Scientist: The target is a thioredoxin-like fold domain-containing protein from Bacillota: MKHVRMMYLKGCPHCKAAFAMVKQLQEAYPELRDIHIETIEEQEHKELADSLDYWYVPTYFVDGEKLLEGVPSVDQIERVLRAAL

The starting design is a nanobody: EVQLVESGGGVVQPGGSLRLSCAASGFTVSGNDMYWYRQAAGIERELIAAILGSDFTYYVDSVKGRFTISRDNSENTMYLQMNSLRAEDTGLYYCARGLGYYYRGWGEENVDSWGQGTLVTVSS

Predicted complex (target, then binder):
């Protein structure tokens, strides 16, 4: 499986929605349950966050490629997860 | 010209219910990110519920199953139905409109518009 990284902010409503969407998808689809997402709160990891090419949260990288930046939808999150398979 | 006006706050006993309203003007609630925040005395205001432009809803764990966010597009109004209220739910409740994105490095600067707040007091 490919490495998935999510950059987020603790107080961000879209980030909270993205976490809920991932949970919903993993509950619905057994093939997605083994995907591990490295979740990085950007203020706790400022140097890493500043080294990455993103402007809006949440942002998902799969093997270092940015696949989603900004307001998530369930379909977009599913595509990110399936790209990691 | 954007305005958000909360109403429906009040004093209620533990286990009671309240319905908060957020009447919007200057924009339509449909298709916008809309939030409810709560501020208890002596702490920072916290997001407790959201309804996104897509109609996806989110709740913090402390209110999940007890609170329901909704909107009525014909009334241009957002609601927060609060059931099974507890003393820890006491606070000033704000409705808010998001920018439609959340810029990294920003906190509450990502909220475009705030209401004035409506006070909810849960006490016996």
């Amino acid at each position: 499986m490919k490495h998935v990284r999510m950059m987020y902010l603790k107080g961000c409503p879209h980030c909270k929605a993205a976490f809920a969407m991932v949970k919903q998808l993993q509950e619905a689809y057994p093939e997605l349950r083994d995907i591990h997402i490295e979740t990085i709160e950007e203020q706790e990891h400022k140097e890493l966050a500043d080294s990455l090419d993103y402007w809006y949260v949440p942002t998902y990288f799969v093997d270092g490629e940015k696949l989603l930046e900004g307001v998530p939808s369930v379909d977009q999150i599913e595509r990110v997860l399936r790209a990691a398979l | 010209e954007v305005q958000l006006v909360e109403s429906g706050g009040g004093v209620v006993q533990p286990g009671g219910s309240l319905r908060l309203s957020c009447a919007a003007s200057g924009f339509t609630v449909s298709g916008n990110d809309m939030y409810w925040y709560r501020q208890a005395a002596g702490i920072e205001r916290e997001l407790i519920a959201a309804i996104l432009g897509s109609d996806f809803t989110y709740y913090v764990d402390s209110v999940k199953g007890r609170f329901t966010i909704s909107r009525d597009n014909s009334e241009n109004t957002m609601y927060l139905q609060m059931n099974s209220l507890r003393a820890e739910d006491t606070g000033l409740y704000y409705c808010a409109r998001g920018l439609g994105y959340y810029y990294r490095g920003w906190g509450e600067e990502n909220v475009d518009s705030w209401g004035q707040g409506t006070l909810v007091t849960v006490s016996s």

How does it sit on the target?

Colleague: The structures and the direction of every binding change come from computation, with no measurement to confirm them. Numbering runs sequentially along each chain rather than by an antibody scheme.

The binder's CDR1, CDR2 and nearby framework face a target helix. Binder Asp33 hydrogen-bonds to target His14, which binder Leu52 also touches. Binder Tyr35 and Leu47 rest on target Pro13, and binder Leu47 and Tyr58 on target Lys16. Binder Phe56 covers target Ala17, Ala20, Met21 and Val74.

In CDR3, Tyr101 and Tyr103 lie against target Tyr56. Binder Tyr102 touches target Leu9, Cys12 and Pro13 and pairs backbones with target Val57. Binder Arg104 pairs backbones with target Trp55 and forms salt bridges with target Glu42 and Asp50.

Scientist: What does the candidate F56M/Y101L do?

Colleague: It gives a large predicted loss against the starting design. Both mutations remove aromatic rings, one from the target helix and one from beside target Tyr56. Flexible aliphatic chains may cover these surfaces less well, but there is no reliable pose to inspect, and the two effects cannot be separated.

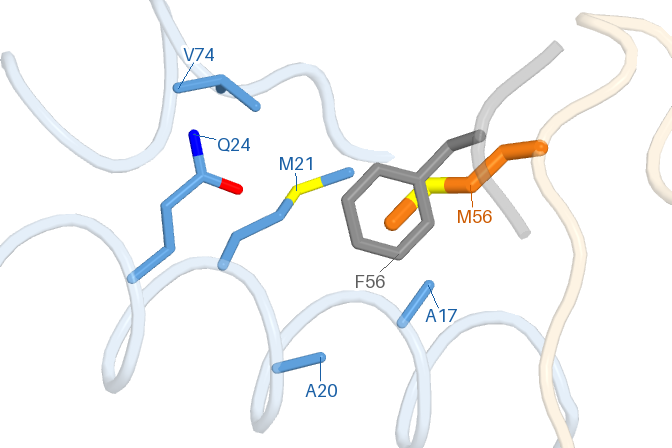
F56M is shown with the old side chain in gray, the new in orange, and target Ala17, Ala20, Met21, Gln24 and Val74 in blue. Only one of the repeated predictions is pictured each time, with dashes for its possible hydrogen bonds; the text goes by what most predictions agree on, which may be fewer bonds.

Scientist: What about Y58V in CDR2?

Colleague: It is predicted to bind much more tightly and becomes the best design so far. The tyrosine touches only target Lys16, whereas valine meets Pro13, Lys16 and Ala17. Binder Ala50 also reaches target Pro13, although binder Phe56 leaves target Val74. The short, branched side chain probably lets CDR2 settle closer to the helix.

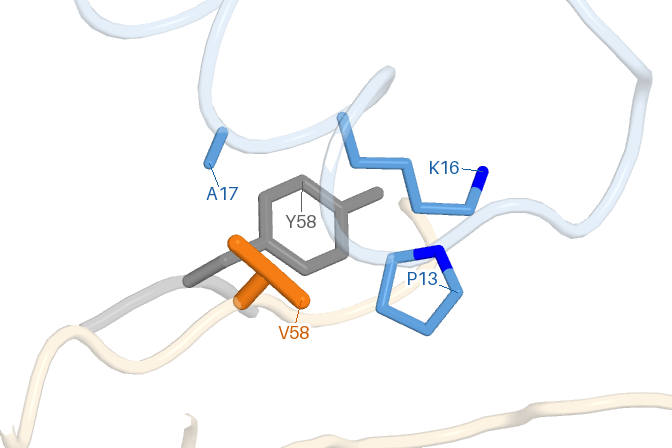
Y58V is shown beside target Pro13, Lys16 and Ala17.

Scientist: With Val58 in place, how does Y35M fare?

Colleague: It scores far below the best design so far. Tyrosine in this CDR1 position rests on target Pro13, which methionine only grazes. Binder Tyr102 also trades its packing against target Leu9 and Val57 for His14. Aromatic rings stack well on proline, so removing this one may shift how the binder sits.

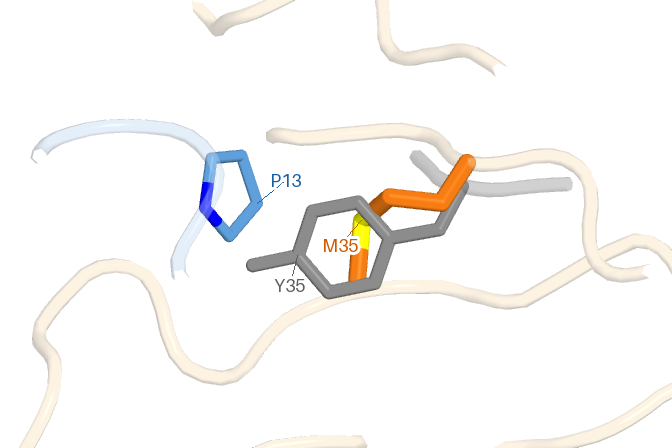
Y35M is shown next to target Pro13.

Scientist: And M34L/F56Y/W106G?

Colleague: That combination is computed to be unfavorable. Binder Tyr56 keeps target Ala17 and Ala20 but loses Met21, while binder Leu47 leaves target Lys16 and binder Val58 leaves target Ala17. Binder position 34 has no stable contact, and 106 only brushes target Leu9, before and after. Thinner packing along the helix might contribute, but no single mutation can be blamed.

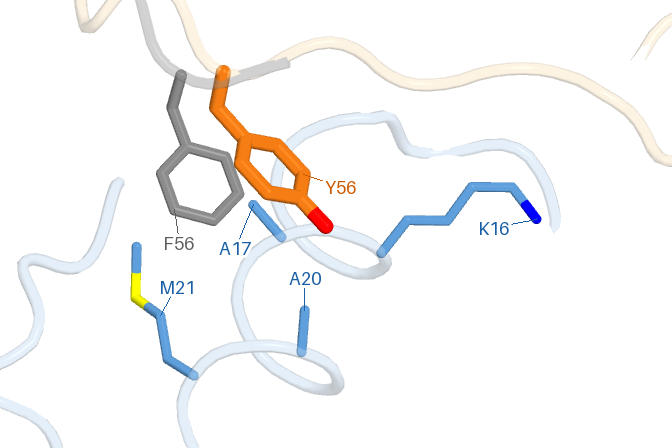
F56Y is shown with target Lys16, Ala17, Ala20 and Met21.

Scientist: How does S54D/F56Y/W106G compare with the best design so far?

Colleague: It is predicted to bind more weakly. Binder Tyr56 now touches only target Ala17, and binder Leu47 and Val58 lose the same contacts as in the previous candidate. Aspartate adds a negative charge to CDR2, but neither it nor the serine steadily engages the target, so its role is unclear.

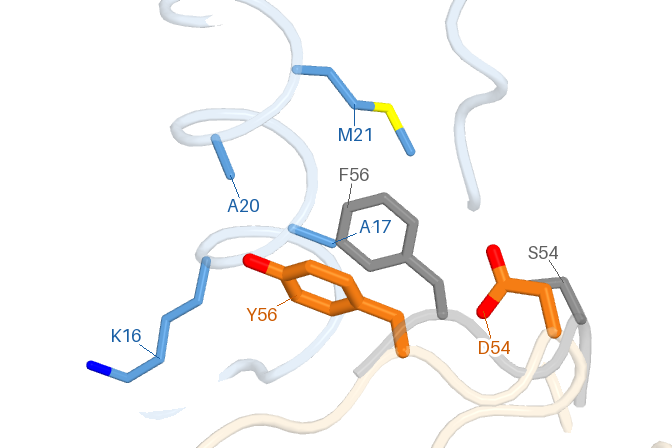
F56Y and S54D are shown with target Lys16, Ala17, Ala20 and Met21.

Scientist: What happens with Y101D/R104H in CDR3?

Colleague: The pair is predicted to be strongly deleterious. Binder His104 keeps the backbone pairing with target Trp55 but loses arginine's salt bridge to target Asp50 and hydrogen bond to the Ala49 backbone. Histidine is shorter and mostly uncharged, which probably suits this acidic patch poorly. Binder Asp101 still touches target Tyr56, but without an aromatic face, so it may share the cost.

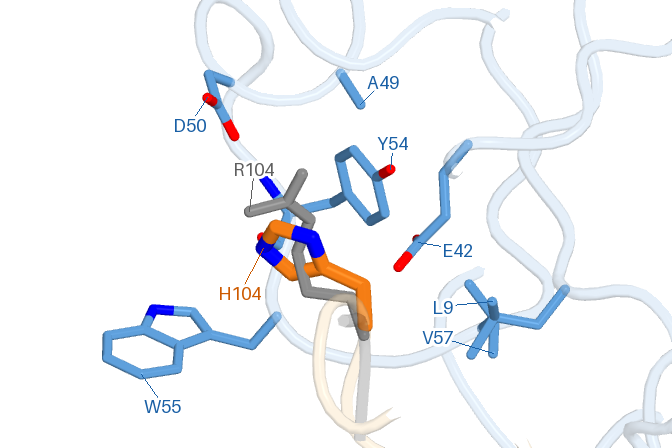
R104H is shown among target residues including Glu42, Ala49, Asp50, Tyr54 and Trp55.

Scientist: What about F56Y/W106G/E109K?

Colleague: It gives a predicted gain, and all three mutations join Y58V in the best design so far. Binder Tyr56 again loses target Met21, Gly106 only skims target Leu9, and position 109 has no stable contact with either charge. The backbone of binder Tyr59 gains a hydrogen bond to target Lys16, and binder Leu52 replaces Tyr35 against target Pro13.

Since F56Y/W106G also appears in two losing candidates, the charge reversal may matter. It is never tested alone, however, and the contacts do not clearly explain the gain.

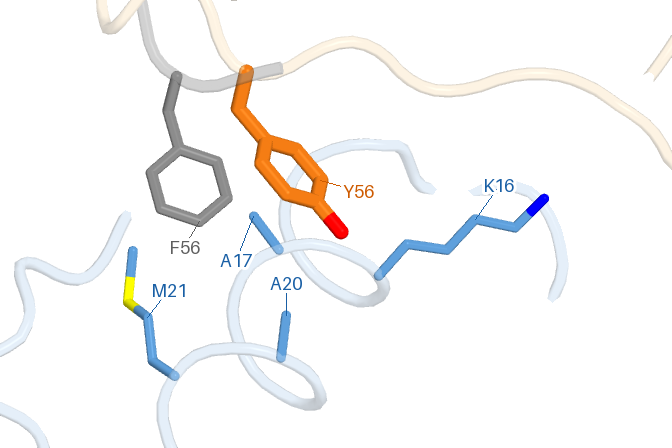
F56Y is shown facing target Lys16, Ala17, Ala20 and Met21.

Scientist: On that background, what does A50W/Y103I/R104W do?

Colleague: It is computed to be highly unfavorable. The model cannot place this binder reliably, so only the old contacts offer clues. Binder Ala50 sits against target Pro13, where tryptophan may not fit. The other mutations remove a ring from beside target Tyr56 and the positive charge that meets target Asp50. Any of these could contribute.

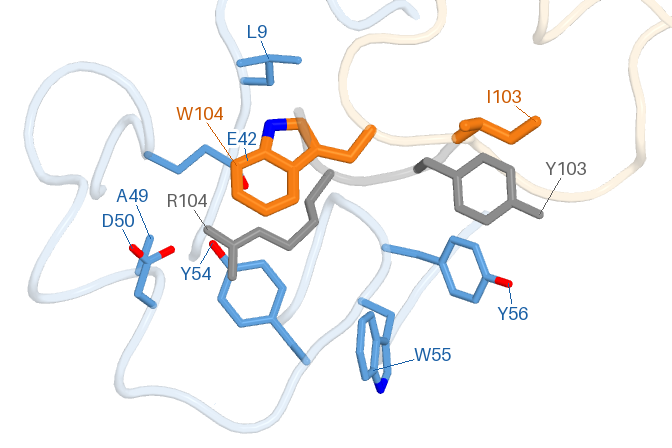
R104W and Y103I are shown with target residues including Glu42, Asp50, Trp55 and Tyr56.

Scientist: And T57A by itself?

Colleague: It is predicted to be neutral, and threonine stays. Neither side chain at this CDR2 position holds a contact with the target. The hydrogen bond from binder Tyr59 to target Lys16 disappears, which suggests that this bond is worth little.

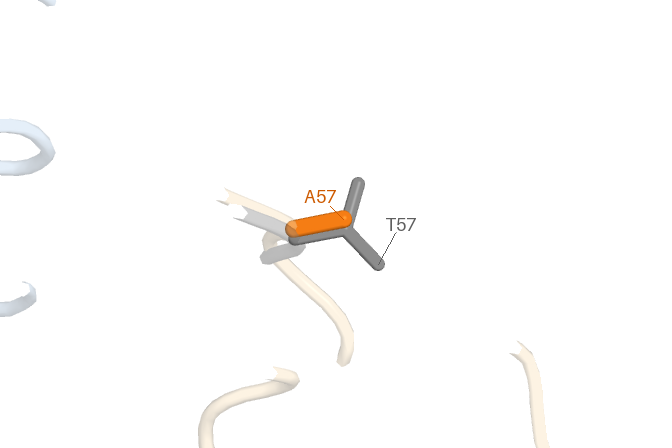
T57A is shown with no target residue close enough to draw.

Scientist: What does the reversion Y56F do?

Colleague: It scores about level with the best design so far, which keeps tyrosine. Both rings lie on target Ala17 and Ala20, and phenylalanine also touches Lys16. The hydroxyl seems unimportant here, so F56Y is unlikely to account for the earlier gain.

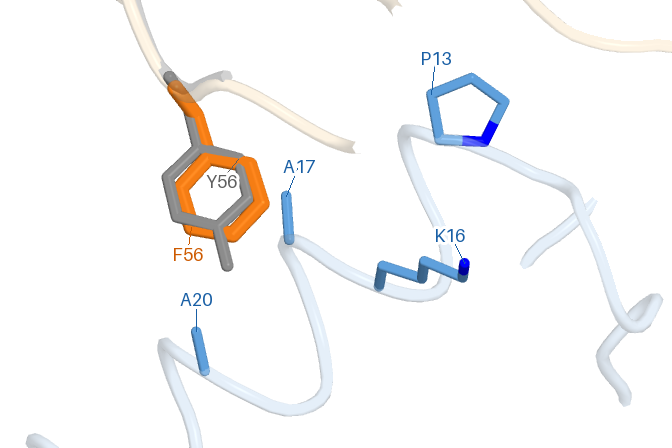
Y56F is shown with target Pro13, Lys16, Ala17 and Ala20.

Scientist: And the pair Y56F/Y101H?

Colleague: No clear change is predicted, and neither mutation is kept. Binder Phe56 behaves as it does alone, while His101 rests on target Tyr56 just as the tyrosine does. A smaller aromatic ring apparently suffices at binder position 101.

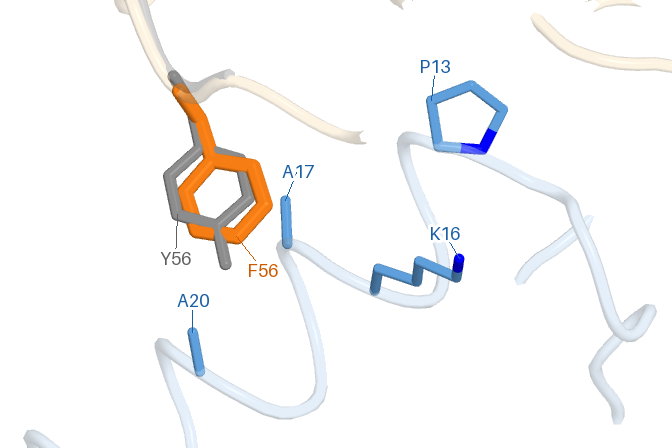
Y56F is shown near target Pro13, Lys16, Ala17 and Ala20.

Scientist: How does Y56W/R104M/G105Y come out?

Colleague: It brings a large predicted loss. Binder Trp56 adds target Met21, and binder Tyr105 adds packing against target Glu42, Gln43 and Lys46, plus a hydrogen bond to Asp50. Binder Met104 stays on target Tyr54 and Trp55 but gives up Ala49 and the Asp50 salt bridge. The added contacts may fail to compensate for the missing charge, or replacing glycine may strain the loop.

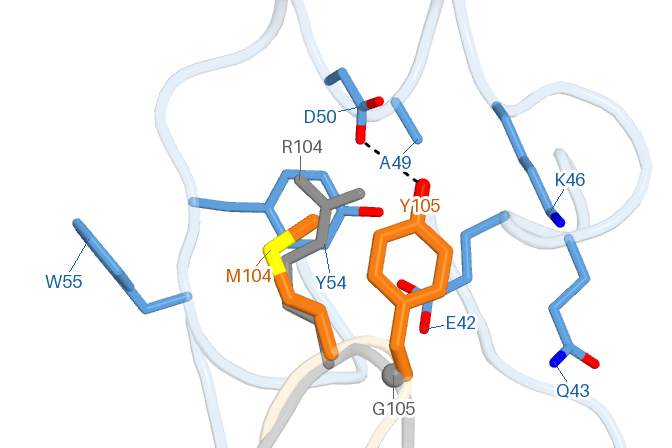
R104M and G105Y are shown with target residues including Glu42, Gln43, Lys46, Asp50 and Trp55.

Scientist: What about M34L/G107R?

Colleague: This candidate is predicted to be beneficial and becomes the best design so far. Neither position, in CDR1 and CDR3 respectively, steadily touches the target before or after. Elsewhere, binder Tyr35 regains target Pro13, binder Leu47 regains target Lys16, and binder Tyr56 moves from target Ala20 to Met21.

Leucine might adjust the nanobody's core, and arginine might complement the target's acidic patch from a distance. Neither effect is isolated, and M34L also occurs in a losing candidate.

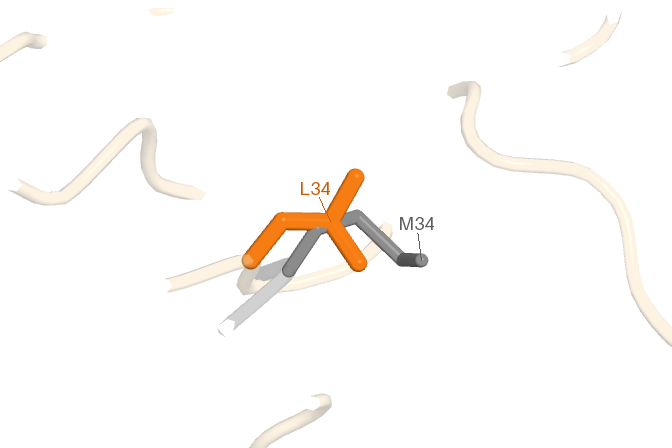
M34L is shown with no target residue near enough to draw.

Scientist: With those two carried forward, what does Y56L do?

Colleague: It is predicted to be neutral, so tyrosine remains. The ring lies against target Ala17 and Met21, which leucine scarcely reaches. Close packing at binder position 56 therefore seems dispensable in this background.

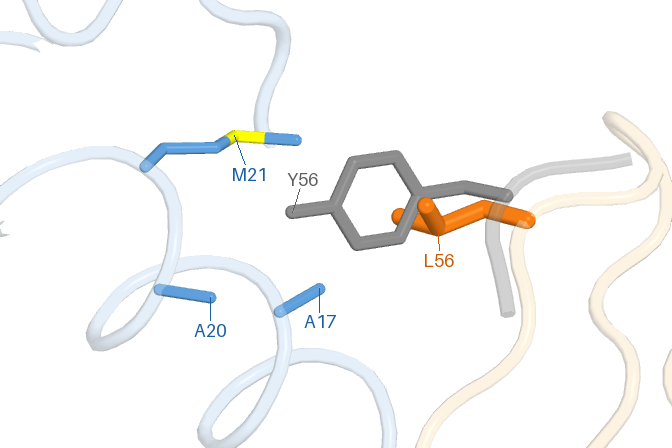
Y56L is shown beside target Ala17, Ala20 and Met21.

Scientist: And Y103L/R104L/G105H?

Colleague: It scores far below the best design so far. Before the mutations, binder Tyr103 touches target Tyr56, binder Arg104 pairs with target Asp50, and the backbone of binder Gly105 hydrogen-bonds to target Glu42 and Gln43. The new pose is too uncertain to read. Losing a ring, a charge and glycine's flexibility together plausibly disrupts the fit of CDR3.

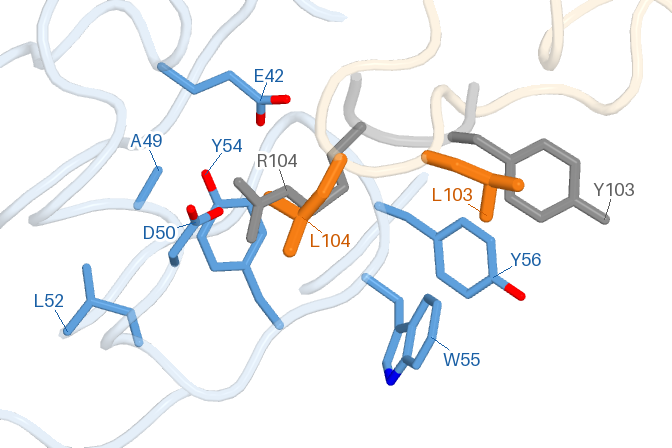
R104L and Y103L are shown with target residues including Glu42, Asp50, Tyr54, Trp55 and Tyr56.

Scientist: What does V58Y/G100I do?

Colleague: It is predicted to bind much more weakly. Binder Tyr58 reaches target Gly11 but loses Ala17, while binder Tyr35, Leu47 and Tyr56 come away from target Pro13, Lys16 and Met21, respectively. Binder Ile100, like the glycine, only grazes the target. This fits the earlier preference for valine at 58, although G100I may also contribute.

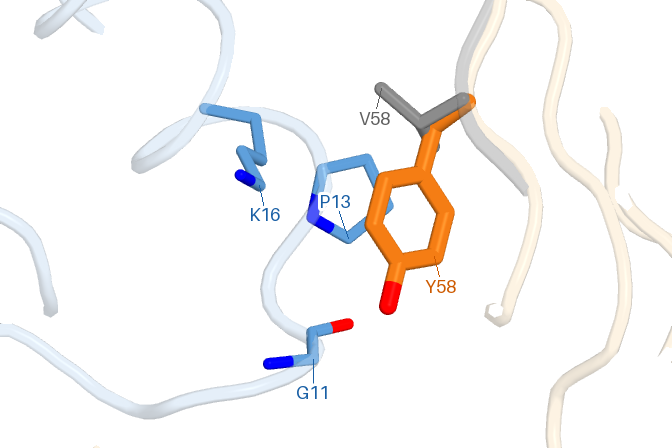
V58Y is shown with target Gly11, Pro13 and Lys16, with the old binder laid onto the new pose.

Scientist: Which design is best overall?

Colleague: The one carrying M34L/F56Y/Y58V/W106G/G107R/E109K. It scores far above the starting design, and its interface is predicted with confidence.

Its sequence is: EVQLVESGGGVVQPGGSLRLSCAASGFTVSGNDLYWYRQAAGIERELIAAILGSDYTVYVDSVKGRFTISRDNSENTMYLQMNSLRAEDTGLYYCARGLGYYYRGGREKNVDSWGQGTLVTVSS

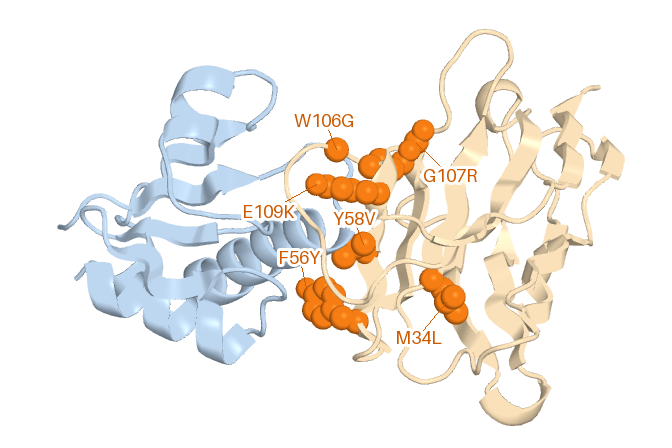
The final complex is shown with the target in pale blue, the binder in pale orange, and side chains that differ from the start as orange spheres.

Scientist: So what does this target want from a binder?

Colleague: The predictions favor a close fit in two regions. At the target helix around Pro13, Lys16 and Ala17, they favor a compact valine at binder position 58 and a tyrosine at 35, both supported by single mutations. Binder position 56 is more forgiving, accepting phenylalanine or leucine in place of tyrosine.

Around target Asp50 and Trp55, they favor a long, positive arginine at binder position 104, flanked by Tyr103 and Gly105. Every candidate replacing that arginine has a large predicted loss, though each carries other mutations too. Binder position 101 accepts tyrosine or histidine. Binder Asp33 and Tyr102 contact the target in both the starting and final designs, but their importance is untested.

Added positive charge at binder positions 107 and 109 accompanies predicted gains, without an established cause. The predictions argue against bulk at binder position 58, methionine at 35, and trading away the Arg104 salt bridge, even when the candidate makes new contacts elsewhere.